Nanobody mutants against a bacterial HicB family protein

The target is a bacterial HicB family protein, or possibly one domain of it, with the sequence: MATPEQTQAARYRYSVRWSPADGEFVASVAQFPSLSWLDSDRFRARAGIRRLVSAVLLDLAESGEPVPRL

The starting binder is a 124-residue nanobody (VHH) with the sequence: QLQLVESGGGLVQAGGSLRLSCTASGNIFAAGWFRQGPGKEREFVASIQWQQGRTYYADSVKGRFTISRDNAKNTLYLQMNSLKSEDTAVYYCAKANPIASPELNYREEGYNVWGKGTRVTVSS

Predicted starting complex, target first:
């Protein structure tokens, strides 16, 4: 069952690219420019960044801080 | 609310070493160290991206300072070697703002939670 933060996280704009320098895929999200997630598997990289954004959204909500616009 | 607590500051002879620690009470996605010397503006020292482990350094400390983290302890470190008198400053731990532009990584504006600071004095 998806949490509100997981549902909200799904709405942001994600991308995954191969990084020759890191030897891994690097997942990123446009609305959170400082976040990234690395994994040797493209799907795990995408899943990881989604989970990270969910955690960040929870922290922002608990702190009463606004979330990025879509 | 996330809190950052620095420790490890003190008096050290020039050429010596010191290790600073910063313990966080919540999730950190990127963090760094800034310092403010006497009569100076606060300046960037080093930062690390938490999951990636990618590090960034000011030119003035490159090769002498090492930033690292221990994810299990939720702790940020700054190993300072070959210390010089100009390294004398209050050192601040800071958490990056996840919605800030990446170019603000080197600037105070890119950070939204700050520790109270720990003093480092380098004597000759």
């Amino acid at each position: 069952m998806a949490t509100p933060e997981q549902t909200q996280a799904a709405r942001y704009r994600y991308s995954v690219r191969w990084s020759p320098a890191d030897g891994e895929f690097v997942a990123s999200v446009a609305q959170f420019p400082s976040l990234s997630w690395l994994d040797s598997d493209r799907f795990r990289a995408r899943a990881g960044i989604r989970r990270l954004v969910s955690a960040v959204l929870l922290d922002l909500a608990e702190s009463g801080e606004p979330v990025p616009r879509l | 609310q996330l809190q950052l607590v620095e420790s490890g500051g003190g008096l050290v002879q020039a050429g010596g070493s010191l290790r600073l620690s910063c313990t966080a009470s919540g999730n950190i996605f990127a963090a760094g160290w800034f310092r403010q010397g006497p009569g100076k503006e606060r300046e960037f020292v080093a930062s690390i991206q938490w999951q990636q482990g990618r590090t960034y350094y000011a030119d003035s400390v490159k090769g002498r300072f090492t930033i690292s983290r221990d994810n299990a302890k939720n702790t940020l470190y700054l190993q300072m070697n070959s210390l010089k008198s100009e390294d004398t400053a209050v050192y601040y731990c800071a958490k990056a703002n996840p919605i800030a532009s990446p170019e603000l990584n080197y600037r105070e504006e890119g950070y939204n939670v700050w520790g109270k600071g720990t003093r480092v004095t380098v004597s000759s």

Residues are numbered sequentially along each chain, not by an antibody scheme. Every statement about binding rests on a computed assessment of a modelled structure, and nothing is measured.

The site on the target combines hydrophobic surface with acidic side chains. It spans a loop (Phe32 to Ser36), the following strand (Trp37, Leu38) and a helix face (Leu52 to Asp59). In the starting model, binder Phe29 and Pro98 rest on target Leu35 and Val56, binder Ile99 on target Phe32 and Pro68, and binder Pro102 on target Pro33. Binder Gln51 and Gln52 meet the strand, while binder Asn27 hydrogen-bonds to target Asp59 and binder Arg54 forms a salt bridge with target Asp22. All mutations are in the binder. Each mutant is made from, and compared with, the best design up to that point, called the parent sequence.

The first mutant, Ala30 to Asn with Ala96 to Leu, ranks far better than the starting design. Neither alanine has a steady contact with the target, whereas Leu96 lies against target Ser34 and Asn30 grazes target Ser34 and Leu35. The larger side chains may fill space beside the loop, though their contributions cannot be separated. Binder Phe29 also trades target Leu35 for Ala55 and Asp59, and binder Arg54 gains a salt bridge with target Glu24. Both mutations are carried forward.

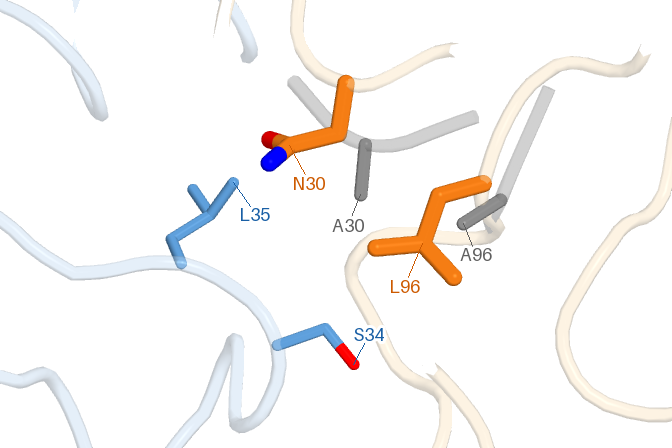
Ala96 to Leu and Ala30 to Asn beside target Ser34 and Leu35, with old side chains in gray, new ones in orange and target residues in blue. The close-ups each come from a single predicted structure, whose polar contacts are dashed; the description keeps to bonds found in a majority of the models.

Arg54 to Trp is predicted to weaken binding greatly. Both side chains lie against target Leu38, but only arginine forms the salt bridge with target Glu24. Because this mutation is made alone, it suggests that the charge pairing matters and that aromatic bulk does not replace it.

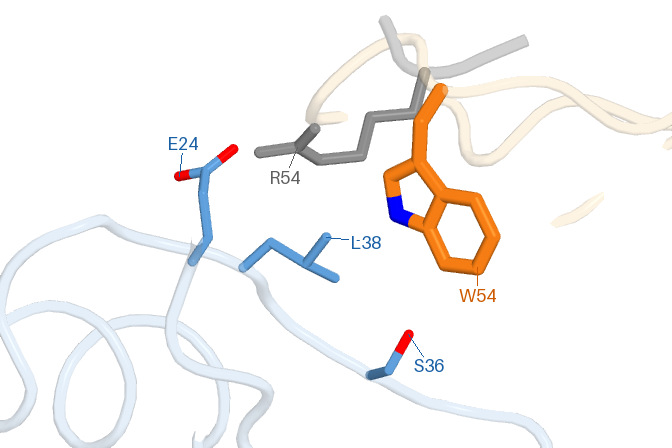
Arg54 to Trp, with target Glu24, Ser36 and Leu38.

Ile28 to Leu with Pro102 to Arg outperforms the parent sequence in silico. Binder position 28 has no lasting target contact in either form, and Arg102 only brushes target Ser28 and Pro33, where the proline rested on Pro33. These local contacts do not explain the gain. It may arise elsewhere, as binder Lys95 forms a salt bridge with target Asp59 and binder Ile99 recovers a contact with target Pro68 that the first mutant lacks. Both mutations enter the parent sequence.

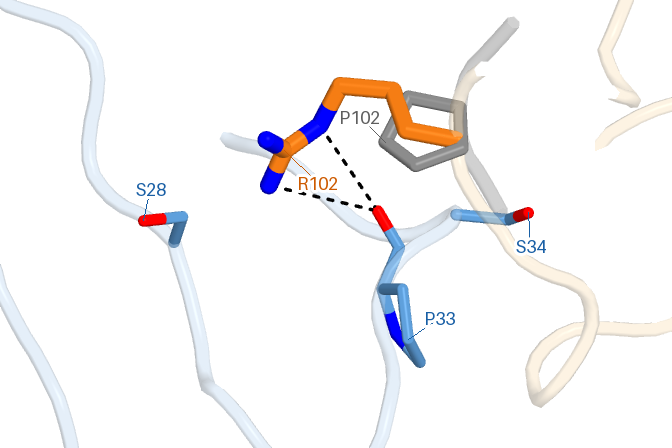
Pro102 to Arg, with target Ser28, Pro33 and Ser34.

With Asn27 to His and Gln52 to Trp, predicted affinity is much lower. His27 keeps only a marginal contact with target Asp59, without the asparagine's hydrogen bond. In the parent sequence, binder Gln52 lies on target Trp37 and hydrogen-bonds to the backbone of target Leu38, but tryptophan finds no stable contact there. Each mutation replaces a hydrogen-bonding amide with a ring, so either could account for the decline.

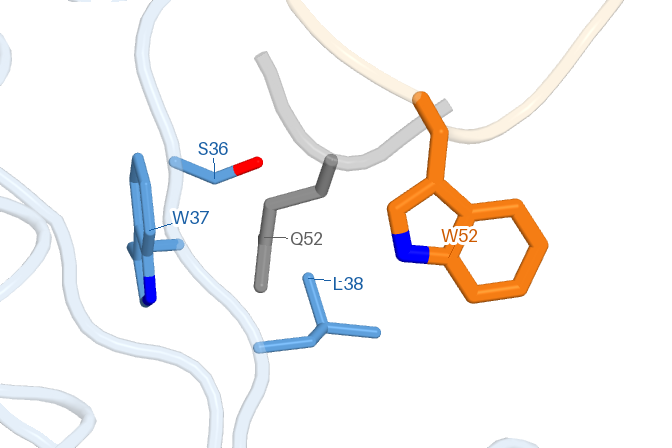
Gln52 to Trp, with target Ser36, Trp37 and Leu38.

Gln52 to Tyr combined with Ile99 to Val ranks far worse. Tyr52 hydrogen-bonds to target Glu24 and contacts target Leu38, but gives up the glutamine's backbone hydrogen bond and its contact with target Trp37. Val99, although shorter than isoleucine, still reaches target Phe32 and Pro68. Binder Asn27 loses its hold on target Asp59. New bonds from binder Asn30 and Gln51 to the target backbone apparently do not offset these losses.

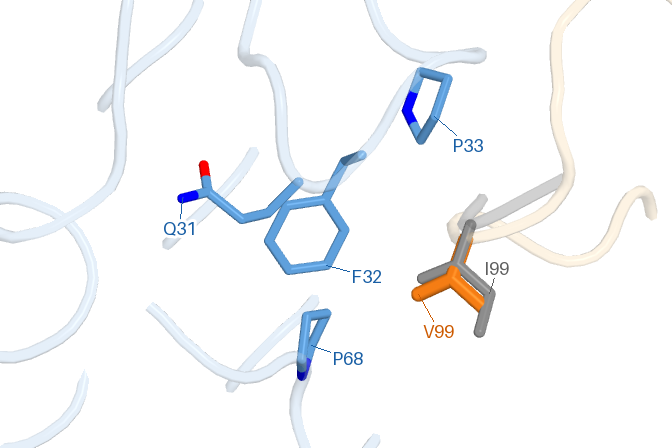
Ile99 to Val, with target Gln31, Phe32, Pro33 and Pro68.

Paired with Ile99 to Ser, Gln52 to Tyr underperforms by a wide margin in silico. Here the tyrosine contacts only target Leu38, and the small, polar serine merely skims the hydrophobic patch at target Phe32 and Pro68. The bond from binder Asn27 to target Asp59 is again absent. Since this mutant and the previous one share Tyr52, the tyrosine is a plausible common cause, and the cost of changing Ile99 remains unresolved.

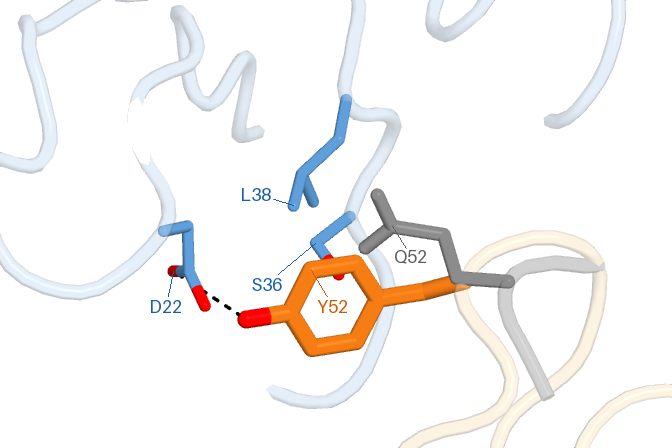
Gln52 to Tyr, with target Asp22, Ser36 and Leu38 and the parent binder superimposed on the mutant's pose.

Ala31 to Val is predicted to strengthen binding. Neither residue contacts the target steadily, yet binder Asn30 gains a hydrogen bond to the backbone of target Ser34, and the backbone of binder Asn97 also bonds to that serine. The effect is probably indirect: the branched valine may improve packing within the nanobody and help position its binding loops. Val31 is retained in the parent sequence.

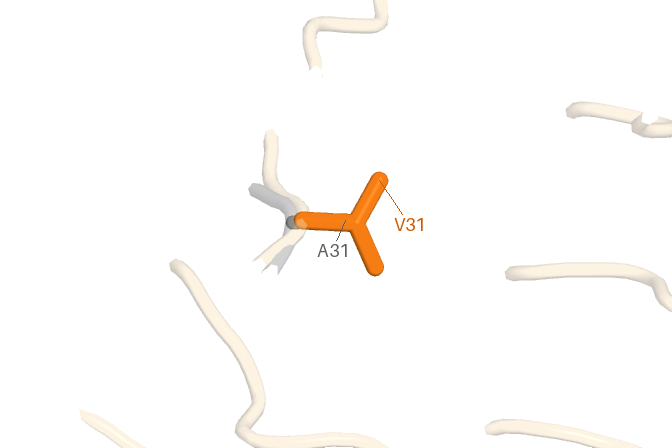
Ala31 to Val, with no target residue near enough to be drawn.

The mutant carrying Asn30 to Gly and Arg102 to Leu ranks worse. Glycine has no side chain with which to bond to the backbone of target Ser34. Arg102, which in the current parent sequence hydrogen-bonds to the backbone of target Pro33, gives way to a leucine that only grazes the loop. The backbone bond from binder Asn97 to target Ser34 disappears too, so a looser polar grip on this loop is the likely explanation.

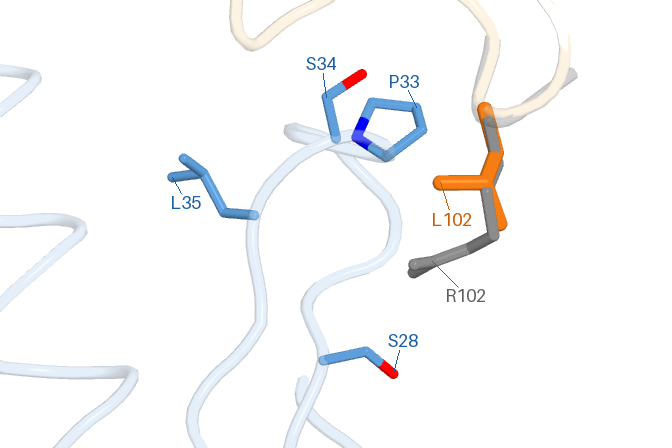
Arg102 to Leu, with target Ser28, Pro33, Ser34 and Leu35.

Phe29 to Met together with Pro98 to Ala gives a far lower predicted affinity. The phenylalanine ring spans target Leu52, Ala55, Val56 and Asp59, while methionine reaches only Val56. Pro98 sits against target Phe32, Leu35 and Val56 and bonds through its backbone to target Ser34, whereas alanine makes only glancing contacts. Hydrogen bonds from binder Asn27, Asn30 and Asn97 are also lost. Both rings probably supply shape as well as hydrophobic surface, but the pair does not show which matters more.

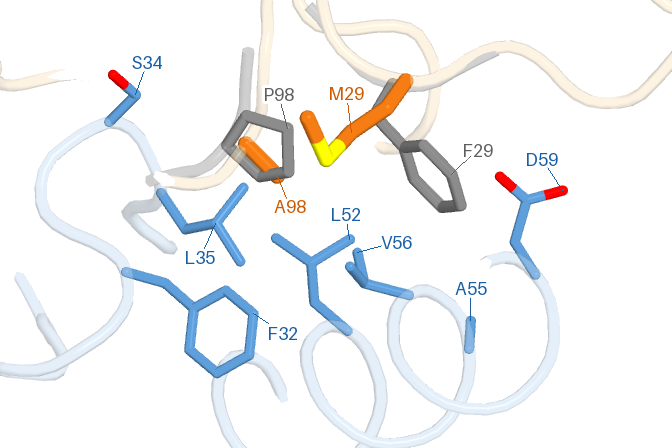
Pro98 to Ala and Phe29 to Met, with target Phe32, Ser34, Leu35, Leu52, Ala55, Val56 and Asp59.

On its own, Gln51 to Val underperforms in silico. The glutamine contacts both Trp37 and Leu52 of the target, and valine retains only Trp37. The backbone bond from binder Asn97 to target Ser34 is lost as well. Although these neighbors of position 51 are hydrophobic, a short, branched side chain seems unable to span them.

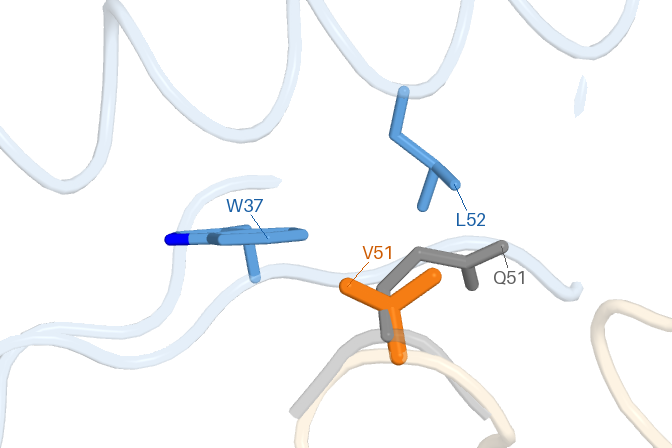
Gln51 to Val, with target Trp37 and Leu52.

Changing Gln51 to Glu and Gln52 to Gly is predicted to weaken binding sharply. Glu51 stays on target Trp37 and forms a salt bridge with target Arg51, but leaves target Leu52. Gly52 keeps none of the glutamine's contacts with the strand, and binder Asn27 and Asn30 lose their hydrogen bonds. The new charge pair appears insufficient to compensate.

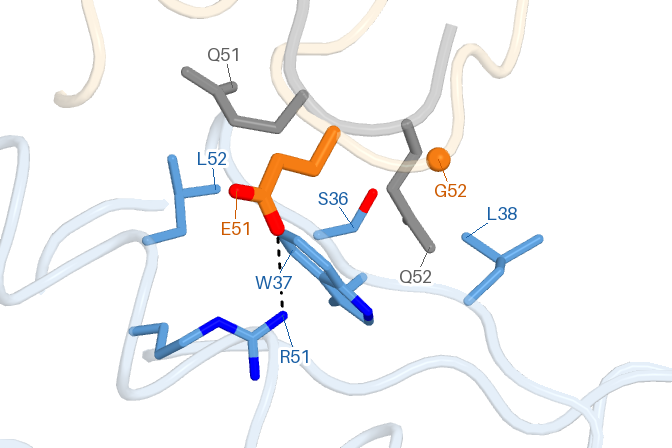
Gln51 to Glu and Gln52 to Gly, with target Ser36, Trp37, Leu38, Arg51 and Leu52.

Gln52 to Leu with Ala100 to Asn ranks far worse than the parent sequence. The mutant cannot be placed reliably on the target, so its contacts are unknown. In the parent sequence, Ala100 only brushes target Pro33 and Ser34. Leucine could not reproduce the glutamine's hydrogen bond to the backbone of target Leu38, but that is a chemical inference, and Asn100 may also contribute.

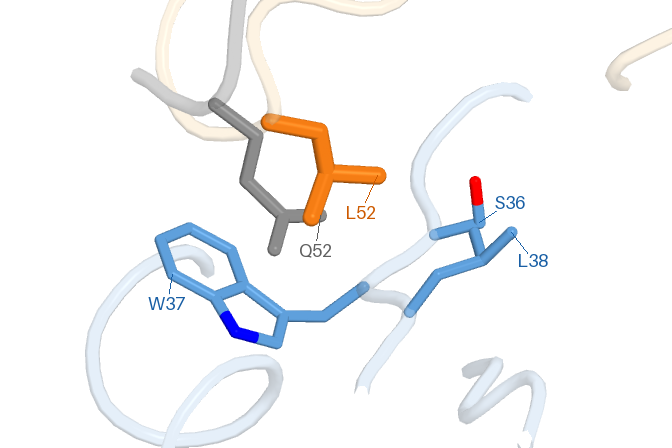
Gln52 to Leu, with target Ser36, Trp37 and Leu38 and the mutant superimposed on the parent's pose.

For Arg54 to Tyr with Asn97 to Arg, predicted affinity is lower. Tyrosine keeps the contact with target Leu38 but replaces the salt bridge to target Glu24 with a hydrogen bond. Arg97 preserves the backbone bond to target Ser34, although neighboring Leu96 and Pro98 of the binder lose contacts with the target loop. The result fits a preference for positive charge at position 54, but the disturbance around position 97 could also be responsible.

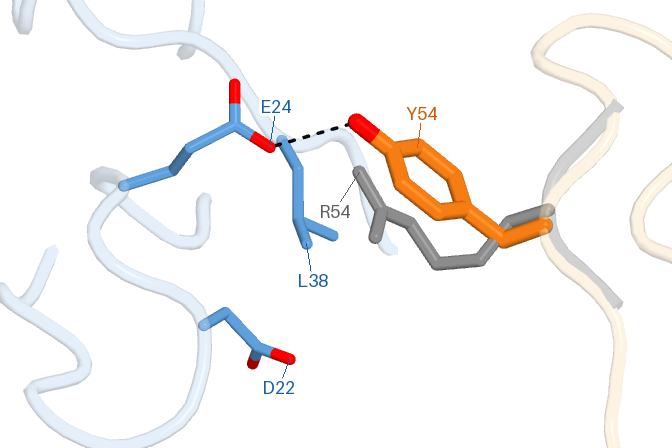
Arg54 to Tyr, with target Asp22, Glu24 and Leu38.

The single mutation Phe29 to Trp ranks worse. Despite its size, tryptophan covers less of the target helix, keeping Val56 and Asp59 but losing Leu52 and Ala55. Binder Asn105 picks up contacts with target Ser34, while binder Asn30 and Pro98 lose their bonds to its backbone. The larger ring probably fits the helix less well and shifts the surrounding interface.

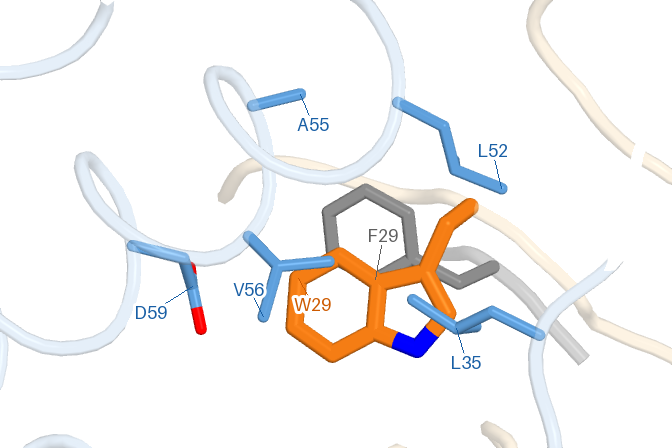
Phe29 to Trp, with target Leu35, Leu52, Ala55, Val56 and Asp59.

Asn27 to Arg plus Gln51 to Glu is predicted to weaken binding. Arginine might seem a natural partner for target Asp59, but it only grazes that residue and target Ala55, and the asparagine's hydrogen bond is gone. Glu51 keeps target Trp37 and loses target Leu52, this time with no salt bridge. An opposite charge nearby seems to be of little use unless the geometry lets the pair form.

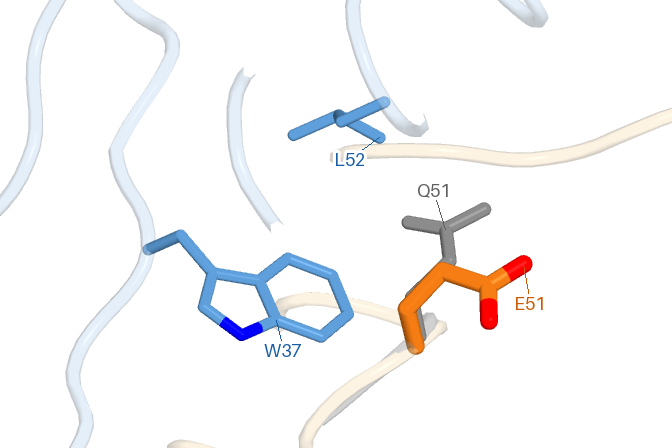
Gln51 to Glu, with target Trp37 and Leu52.

Arg102 to Val leaves predicted affinity about the same. Valine touches target Pro33 only lightly and cannot make the arginine's hydrogen bond to its backbone, which suggests that this bond contributes little. It also makes Asn30 to Gly the likelier cause of the earlier decline alongside Leu102, though leucine and valine need not behave alike. The parent sequence keeps Arg102.

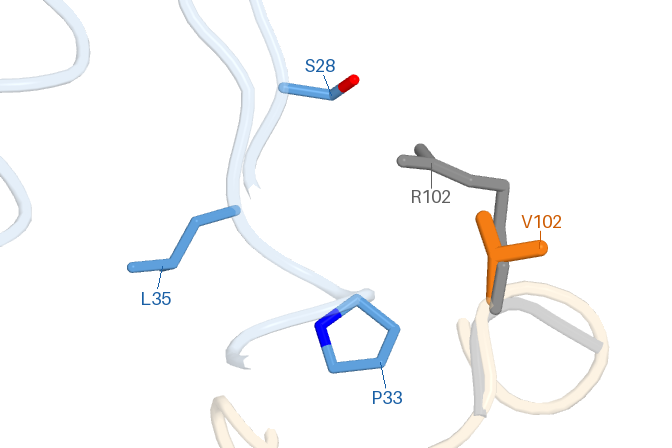
Arg102 to Val, with target Ser28, Pro33 and Leu35.

The combination of Gln51 to Ile and Arg54 to Met underperforms heavily in silico. Isoleucine, like valine at this position, contacts target Trp37 but misses target Leu52. Methionine is long but uncharged, so it loses the salt bridge with target Glu24, and it scarcely reaches target Leu38. Both losses echo the single mutants at these positions.

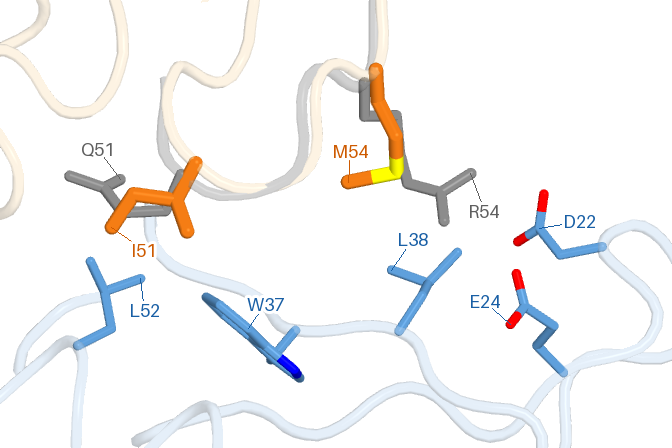
Gln51 to Ile and Arg54 to Met, with target Asp22, Glu24, Trp37, Leu38 and Leu52.

With Asn30 to Tyr and Asn97 to Val, the mutant ranks worse. Tyrosine lies on target Leu35 and hydrogen-bonds to the side chain and backbone of target Ser36, but gives up the asparagine's bond to target Ser34. Val97 loses its backbone bond to Ser34, and binder Pro98 no longer bonds to that serine's backbone. The new contacts appear to be worth less than the network they replace.

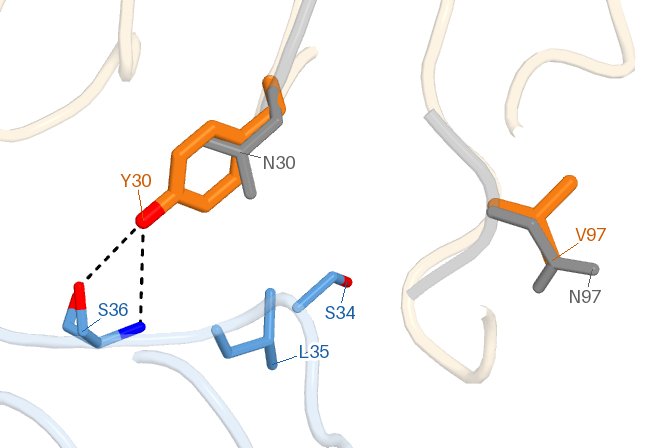
Asn30 to Tyr and Asn97 to Val, with target Ser34, Leu35 and Ser36.

The best design overall carries Ile28 to Leu, Ala30 to Asn, Ala31 to Val, Ala96 to Leu and Pro102 to Arg. It ranks far better than the starting design, and its interface is predicted with confidence.

Its sequence is: QLQLVESGGGLVQAGGSLRLSCTASGNLFNVGWFRQGPGKEREFVASIQWQQGRTYYADSVKGRFTISRDNAKNTLYLQMNSLKSEDTAVYYCAKLNPIASRELNYREEGYNVWGKGTRVTVSS

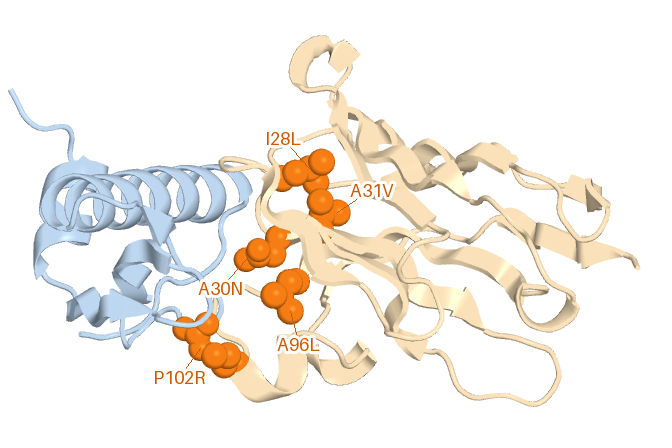
The whole final complex, with the target in pale blue, the binder in pale orange and side chains that differ from the start as orange spheres.

Against this target, the predictions favor a closely fitted hydrophobic center. Binder Phe29 covers the target helix better than tryptophan or methionine does, Pro98 sits between the helix and the loop, and Ile99 covers target Phe32 and Pro68, although positions 98 and 99 are never varied alone. They also favor a network around target Ser34, made by binder Asn30, Leu96 and the backbone of Asn97 and Pro98, probably with indirect support from Val31. Binder position 102 is more permissive and accepts arginine or valine.

Around that center, the predictions favor polar side chains of the proper reach: binder Asn27 for target Asp59, binder Gln51 across target Trp37 and Leu52, binder Gln52 for the backbone of target Leu38, and a positively charged binder Arg54 for target Glu24. Every mutant lacking Gln52 ranks far worse, though each carries a second mutation. The changes to avoid, by these predictions, are removing the charge at binder position 54, shortening position 51, enlarging the ring at position 29, and trading the hydrogen bonds to target Ser34 and Leu38 for extra bulk or new contacts elsewhere.